# Tuning a minibinder's interface

The target is methylated-DNA--[protein]-cysteine S-methyltransferase from Gammaproteobacteria.

Target sequence: MATFAYILASPIGALGLNTSAKGVTQLSYLAGAQTTKPPRHGLAYEVKRQLQDYFEAKISAFELPLDVRGTPYQQQVWQLLQGIKYSEFQTYGEIAQTLGSGARAVGNACRRNPIPIIIPCHRVVRADAVGGYCGSMSGPAQQHKDWLLRHELGIQQSTPSMHQEQQQ

Starting binder sequence: MTEEAFEELVEVFAEQIRRRYERGGFTDEDLRRQLAKYRAVMKHLAEASGDEESLRLMREYFRKLLEAAEELRRRYQ

Co-folded model of the target and the binder:
């Protein structure tokens, strides 16, 4: 049962946000039309502000406390992801090599990222030269990655806003 | 993907390569690995567009990126 204290509008659809006293615990892509529940102060408000600035290309890095919850291995992967800079990339294999693990395990941890965008799993790619071509050319997760990659690389985006603006 | 979008990607990636050379310690092996990552990104975006022209353009513009990368490699030796 997924519930969110806050729901933010974004160019890629509604985002669900949870925080704790220690930091951001969860950020999730939400499907369909969503009524926003914006934060008005505190950490959650700062998250909203930095996400807005990120989507407007005004910042290239987040400065937010995170309360990341996962296995020790997952947390190691997610910590390494946080070191990948805006518009730069790592391969699953490179991260695996740093951790002394396998690329499949890194991929699984990336898919379980509790705070996408802020923990930049979209910056991890599978290099052609490594011999693996993996990936759906469709689906919501792929579309979010595509959008974030285009955004960070500064290429023109023709897709209109994904938030729902409907007659109410 | 449009030709303009691929032109923009080549410019961004070439600038990233240049910055890596300016920091120093960027080897030929580092460059090869970086170019493989750029190719993967360009291919991913071309495939997401879902047409054959985008893949053709991707290959054309990746060759242009290779040319730019070789120029930078020679400049910073």
């Amino acid at each position: 049962m997924a519930t969110f204290a806050y729901i933010l509008a974004s160019p890629i659809g509604a985002l669900g946000l949870n925080t704790s006293a220690k930091g951001v615990t969860q950020l999730s892509y939400l499907a369909g039309a969503q009524t926003t529940k914006p934060p008005r102060h505190g950490l959650a408000y700062e998250v909203k502000r930095q996400l807005q600035d990120y989507f407007e290309a005004k910042i290239s890095a987040f400065e937010l406390p995170l309360d990341v919850r996962g296995t020790p291995y997952q947390q190691q992967v997610w910590q390494l992801l946080q070191g990948i800079k805006y518009s730069e990339f790592q391969t699953y294999g490179e991260i695996a090599q740093t951790l002394g693990s396998g690329a499949r395990a890194v991929g699984n941890a990336c898919r379980r990222n509790p705070i996408p965008i802020i923990i930049p799993c979209h910056r991890v790619v599978r290099a052609d030269a490594v011999g693996g071509y993996c990936g759906s050319m469709s689906g919501p997760a792929q579309q979010h990655k595509d959008w974030l990659l285009r955004h960070e690389l500064g290429i023109q985006q023709s897709t209109p806003s994904m938030h729902q603006e409907q007659q109410q | 993907m449009t030709e303009e979008a691929f032109e923009e990607l080549v410019e961004v990636f070439a600038e990233q390569i240049r910055r890596r050379y300016e920091r120093g310690g960027f080897t030929d092996e580092d460059l090869r690995r970086q170019l493989a990552k750029y190719r993967a990104v360009m291919k991913h975006l071309a495939e997401a567009s879902g047409d054959e022209e985008s893949l053709r353009l991707m290959r054309e513009y990746f060759r242009k990126l290779l040319e730019a990368a070789e120029e930078l490699r020679r400049r910073y030796q």

All structures and binding outcomes here are computed predictions rather than measurements.

## Round 1: R33I

The binder's Arg33, in helix 2, has no steady target contact. How does R33I look for predicted binding?

Prediction: Unremarkable, with modelled binding about unchanged. Isoleucine only grazes the target's Glu94, and the binder's Lys37 loses contact with the target's Thr91. Position 33 seems peripheral, and the starting sequence remains the working design.

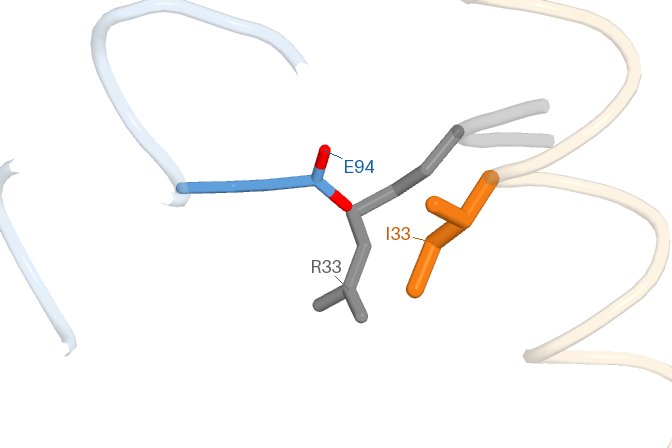
R33I beside the target's Glu94, with the old side chain gray, the new one orange and target residues blue. Dashes in these pictures mark polar contacts in a single prediction; the text counts only contacts that most of the models share.

## Round 2: R19K

The binder's Arg19, in helix 1, has no regular partner on the target. Do the predictions make R19K worth synthesizing for tighter binding?

Prediction: Probably not; computed binding is much the same. Lysine keeps the positive charge and finds no steady partner either, so Arg19 stays.

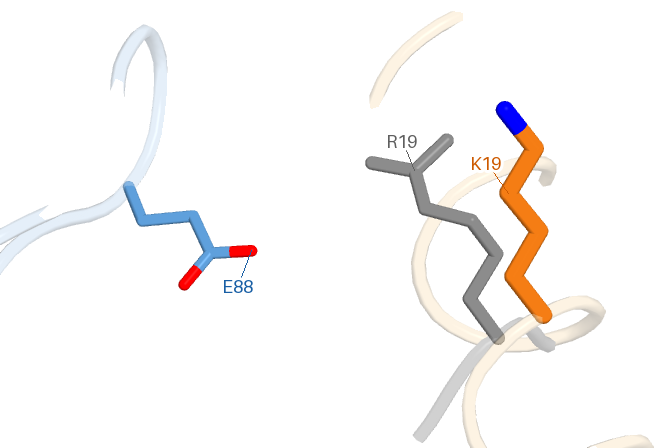
R19K, shown with the target's Glu88.

## Round 3: F13E/R20V/L45Y

In binder helix 1, Phe13 rests against the target's Phe89 and Leu153, while Arg20 has no steady contact. Leu45, in helix 2, meets the target's Arg150. Is F13E/R20V/L45Y a predicted gain, loss or wash?

Prediction: A large loss in expected binding. The variant cannot be placed reliably and is dropped. A charged glutamate facing hydrophobic residues may be costly, but this round cannot separate the mutations.

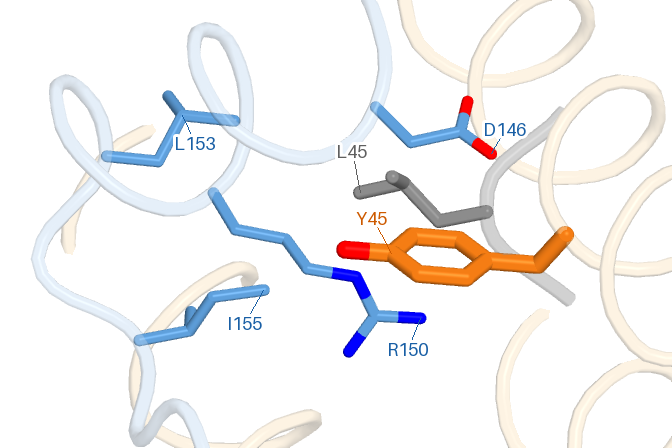
L45Y laid onto the earlier design's pose, with the target's Asp146, Arg150, Leu153 and Ile155.

## Round 4: L9W/R39T/L45W

The binder's Leu9, in helix 1, touches the target's Leu153 and Ile155. In helix 2, Arg39 has no steady partner and Leu45 meets the target's Arg150. After L9W/R39T/L45W, is the binder expected to attach better?

Prediction: No, it is expected to attach far less well. No dependable pose emerges, and the working design stands. The bulky tryptophans may overfill spaces suited to leucine, though no single mutation can be blamed.

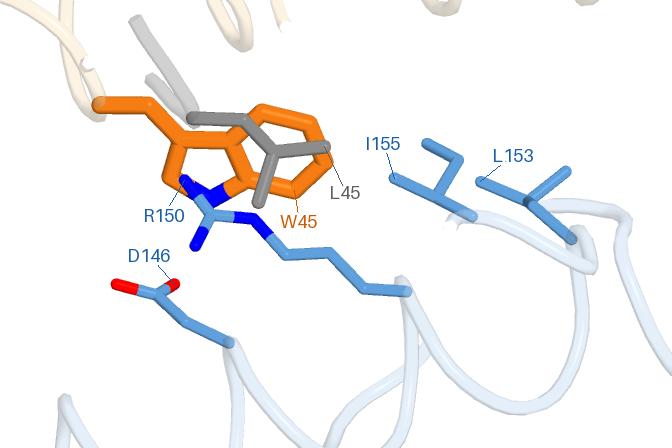
L45W with the target's Asp146, Arg150, Leu153 and Ile155.

## Round 5: L45Y

Here only the binder's Leu45, which lies against the target's Arg150, changes. How does L45Y look for predicted binding?

Prediction: Poor; modelled binding deteriorates. The binder's placement becomes uncertain, perhaps because a rigid aromatic ring fits this site badly. The drop is smaller than in round 3, suggesting that F13E/R20V added harm there. Leu45 is retained.

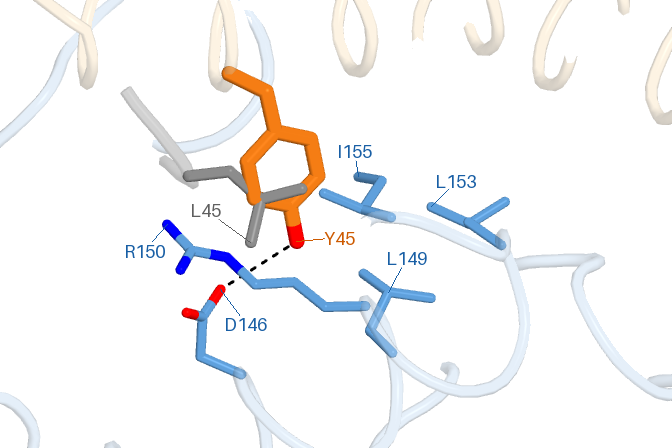
L45Y with the target's Asp146, Leu149, Arg150, Leu153 and Ile155.

## Round 6: Q16S/R39W/E47A

The binder's Gln16, in helix 1, hydrogen-bonds to the target's Ser87, including its backbone. In helix 2, Arg39 lacks a steady contact and Glu47 leans on the target's Tyr133. Do the predictions justify synthesizing Q16S/R39W/E47A?

Prediction: No, it is predicted to bind far worse. It yields no trustworthy pose and is set aside. Shorter side chains at 16 and 47 could forfeit contacts, but the tryptophan may also contribute.

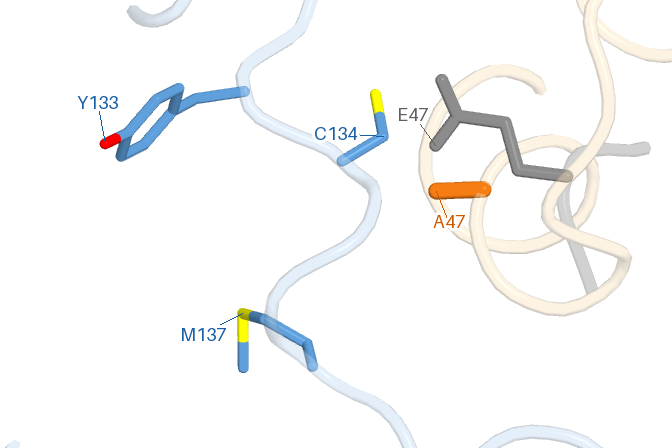
E47A with the target's Tyr133, Cys134 and Met137.

## Round 7: V12K

The binder's Val12, in helix 1, sits against the target's Leu153. A quick check on V12K: predicted gain, loss or wash?

Prediction: A large gain in computed binding. Lysine only brushes the target's Ser87, but the binder repositions. Its Gln16 now meets the target's Glu88, its Tyr38 hydrogen-bonds to the target's Ser87 backbone, and its Val41 reaches the target's Val125. Meanwhile, binder residues Met1, Leu9 and Phe13 release the target's Arg150, Ile155 and Leu153, respectively.

The benefit probably comes from this new seating more than from lysine's own contact. V12K enters the working design.

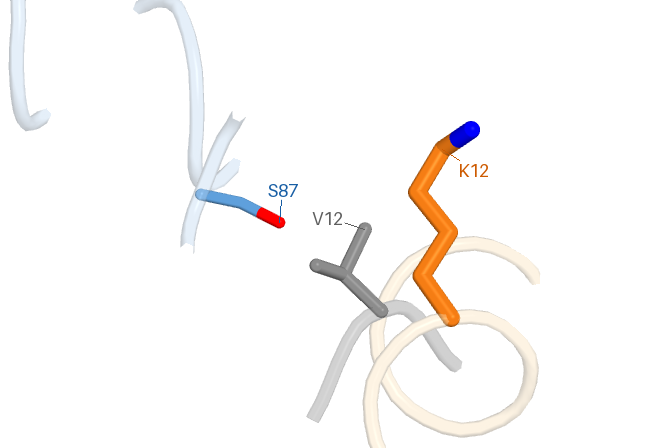
V12K with the target's Ser87, the old binder laid onto the new pose.

## Round 8: K37R

The binder's Lys37, in helix 2, touches the target's Phe89 and Thr91, hydrogen-bonds to the Phe89 backbone and forms a salt bridge with Glu94. Is the binder expected to attach better after K37R?

Prediction: No, modelled attachment is much weaker. Arginine keeps the salt bridge but loses the other contacts. As the binder moves, its Ala5 and Lys12 meet the target's Ile155 and Leu153, while its Tyr38 and Met58 leave the target's Ser87 and Ile155. Charge alone appears insufficient: lysine's smaller tip probably fits the backbone site better. Lys37 stays.

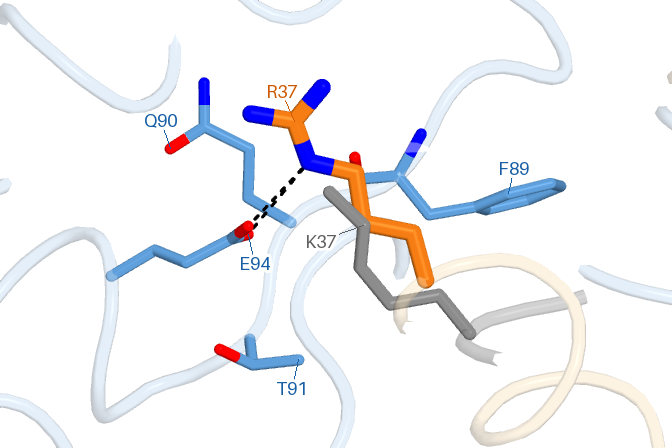
K37R with the target's Phe89, Gln90, Thr91 and Glu94.

## Round 9: L9K/D51G/E53L

The binder's Leu9 contacts the target's Leu153. Its Asp51, in a loop, and Glu53, in helix 3, have no steady partners. How does L9K/D51G/E53L look for predicted binding?

Prediction: Very poor; computed binding falls sharply. Yet the binder's Lys9 touches the target's Leu153 and Gly154, and its Leu53 and Tyr38 reach the target's Ile155 and Leu153, respectively. These added contacts do not explain the decline. None of the mutations is kept.

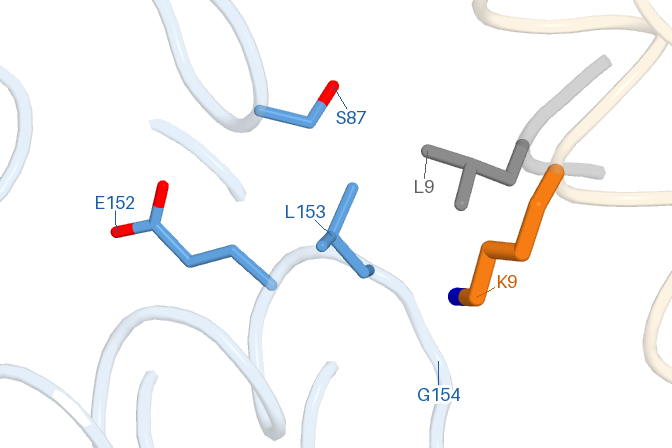
L9K with the target's Ser87, Glu152, Leu153 and Gly154.

## Round 10: Q16K

In the working design, Gln16 rests on the target's Glu88. Is Q16K worth synthesizing, judging by predicted affinity?

Prediction: No, it is expected to bind much worse. The binder shifts, leaving lysine without a steady contact. Neutral glutamine may support the working pose better, and a nearby opposite charge does not guarantee a salt bridge. Gln16 remains.

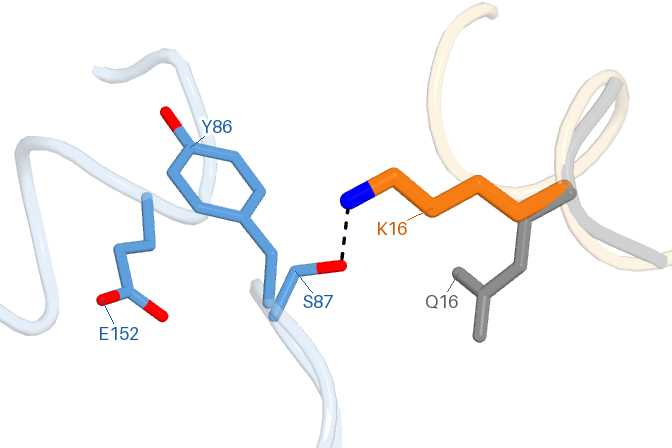
Q16K with the target's Tyr86, Ser87 and Glu152, the old binder laid onto the new pose.

## Round 11: Q34R

The binder's Gln34, in helix 2, makes no consistent target contact. Is Q34R a predicted gain, loss or wash?

Prediction: A large loss in modelled binding. Arginine forms a salt bridge with the target's Glu88, but the pose changes and the binder's Gln16 loses that same residue. The new pairing may pull the binder from a better arrangement. The mutation is discarded.

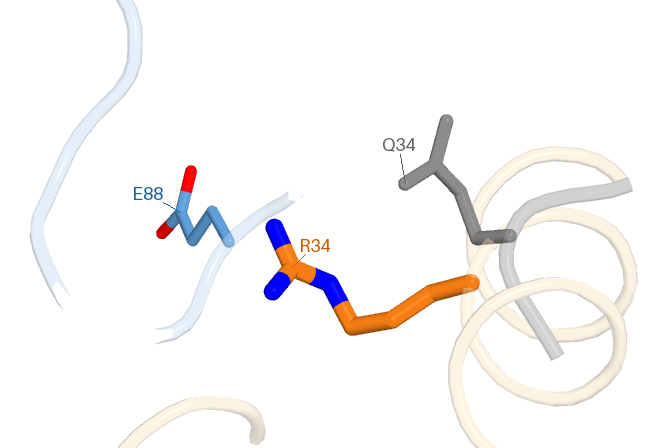
Q34R with the target's Glu88.

## Round 12: Q16K/K43N/H44F

The binder's Gln16 touches the target's Glu88. In helix 2, Lys43 has no steady partner, while His44 touches the target's Gly131 and hydrogen-bonds to its Gln142 and Asp146. Is Q16K/K43N/H44F expected to improve attachment?

Prediction: No, the binder is predicted to attach less well. Its Lys16 forms a salt bridge with the target's Glu88 and a hydrogen bond to the Ser87 backbone. Its Phe44 trades hydrogen bonds for packing against the target's Gln142, Lys145, Asp146 and Leu149. In the altered pose, the binder's Lys37 and Tyr38 lose the target's Thr91 and Ser87, which may outweigh the gains.

The decline is milder than with Q16K alone, so K43N/H44F may partly compensate. The working design is unchanged.

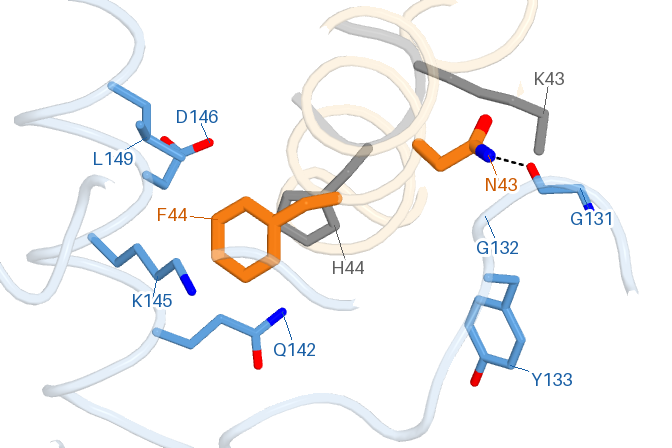
H44F and K43N with target residues including Gly131, Gln142, Lys145, Asp146 and Leu149.

## Round 13: L45M

The binder's Leu45 now nestles against the target's Asp146, Leu149 and Arg150, and its backbone hydrogen-bonds to that arginine. How does L45M look for predicted binding?

Prediction: Very poor; expected binding deteriorates greatly. Methionine keeps these contacts except Asp146. The binder shifts, its His44 gaining packing against the target's Gln142, while its Gln16, Tyr38 and Met58 lose the target's Glu88, Ser87 and Ile155, respectively. Given the aromatic replacements too, leucine's compact, branched shape seems important, and it stays.

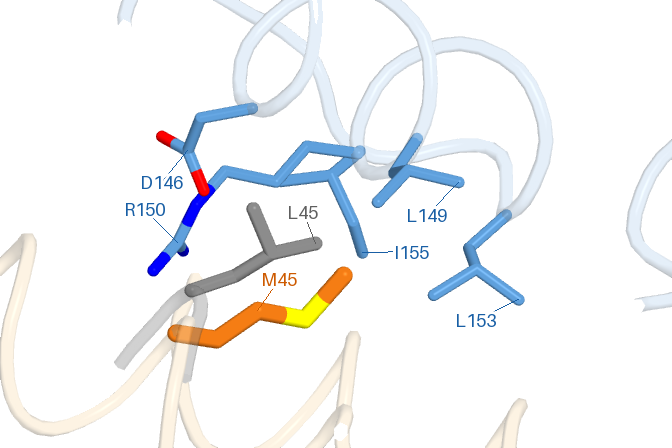
L45M with the target's Asp146, Leu149, Arg150, Leu153 and Ile155.

## Round 14: Q16N/V41S/A48K

The binder's Gln16 meets the target's Glu88. In helix 2, Val41 contacts the target's Phe89 and Val125, and Ala48 skims the target's Asp146 and Arg150. Do the predictions make Q16N/V41S/A48K worth synthesizing?

Prediction: No, computed binding is far worse. No reliable pose is found, and the variant is dropped. Serine may suit the hydrophobic patch poorly, asparagine may fall short, or lysine may crowd the interface; their effects cannot be separated.

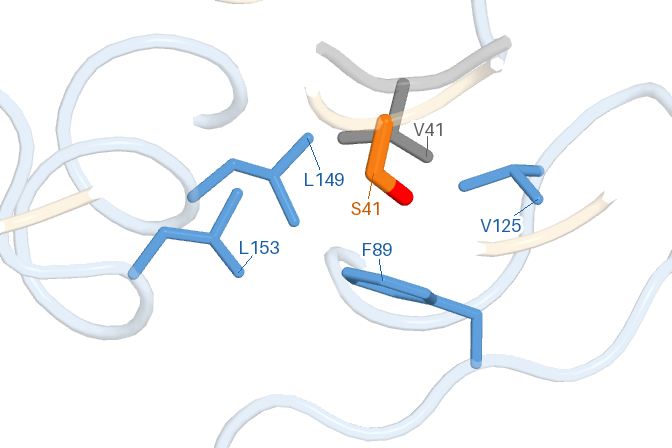
V41S laid onto the earlier design's pose, with the target's Phe89, Val125, Leu149 and Leu153.

## Round 15: T2Y/A5G/L57I

The binder's Thr2, in a loop, and Leu57, in helix 3, lack steady target contacts. Its Ala5, in helix 1, grazes the target's Gly154. Is T2Y/A5G/L57I a predicted gain, loss or wash?

Prediction: A gain in modelled binding. None of the new residues steadily touches the target, so contacts do not explain the result, and no single mutation earns the credit. All three join the working design.

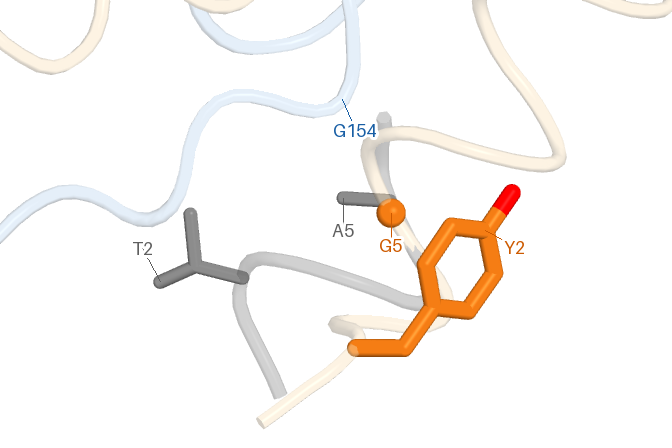
T2Y and A5G with the target's Gly154, the old binder laid onto the new pose.

## What this target wants from a binder

The best design carries T2Y/A5G/V12K/L57I. It is predicted to bind far better than the start, with a confidently modelled interface.

Final sequence: MYEEGFEELVEKFAEQIRRRYERGGFTDEDLRRQLAKYRAVMKHLAEASGDEESLRIMREYFRKLLEAAEELRRRYQ

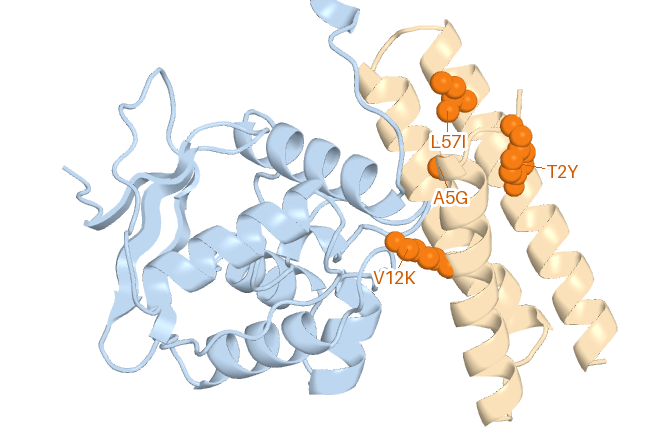
The final complex, with the target pale blue, the binder pale orange and side chains that differ from the start as orange spheres.

The predictions favor an interface built on binder helix 2. Single mutations support lysine at 37, joining the target's Phe89 backbone and Glu94, and leucine at 45, against the target's Asp146, Leu149 and Arg150. Modelled contacts also suggest a small hydrophobic residue at 41 for the target's Phe89 and Val125, and tyrosine at 38 for its Ser87 backbone, Phe89 and Leu153. The binder's His44 hydrogen-bonds to the target's Gln142 and Asp146, and its Ser49 to the target's Arg150.

On helix 1, the predictions favor lysine at 12, apparently for the pose it brings, and glutamine at 16 against the target's Glu88. The binder's Arg19 pairs with that glutamate too, despite lying near the target's like-charged Lys85. Its hydrophobic Leu9 and Met58 cover the target's Leu153 and Ile155, respectively.

The predictions disfavor tyrosine or methionine at binder position 45, arginine at 34 or 37, and lysine at 16. They favor preserving the overall fit over adding a contact that disturbs it.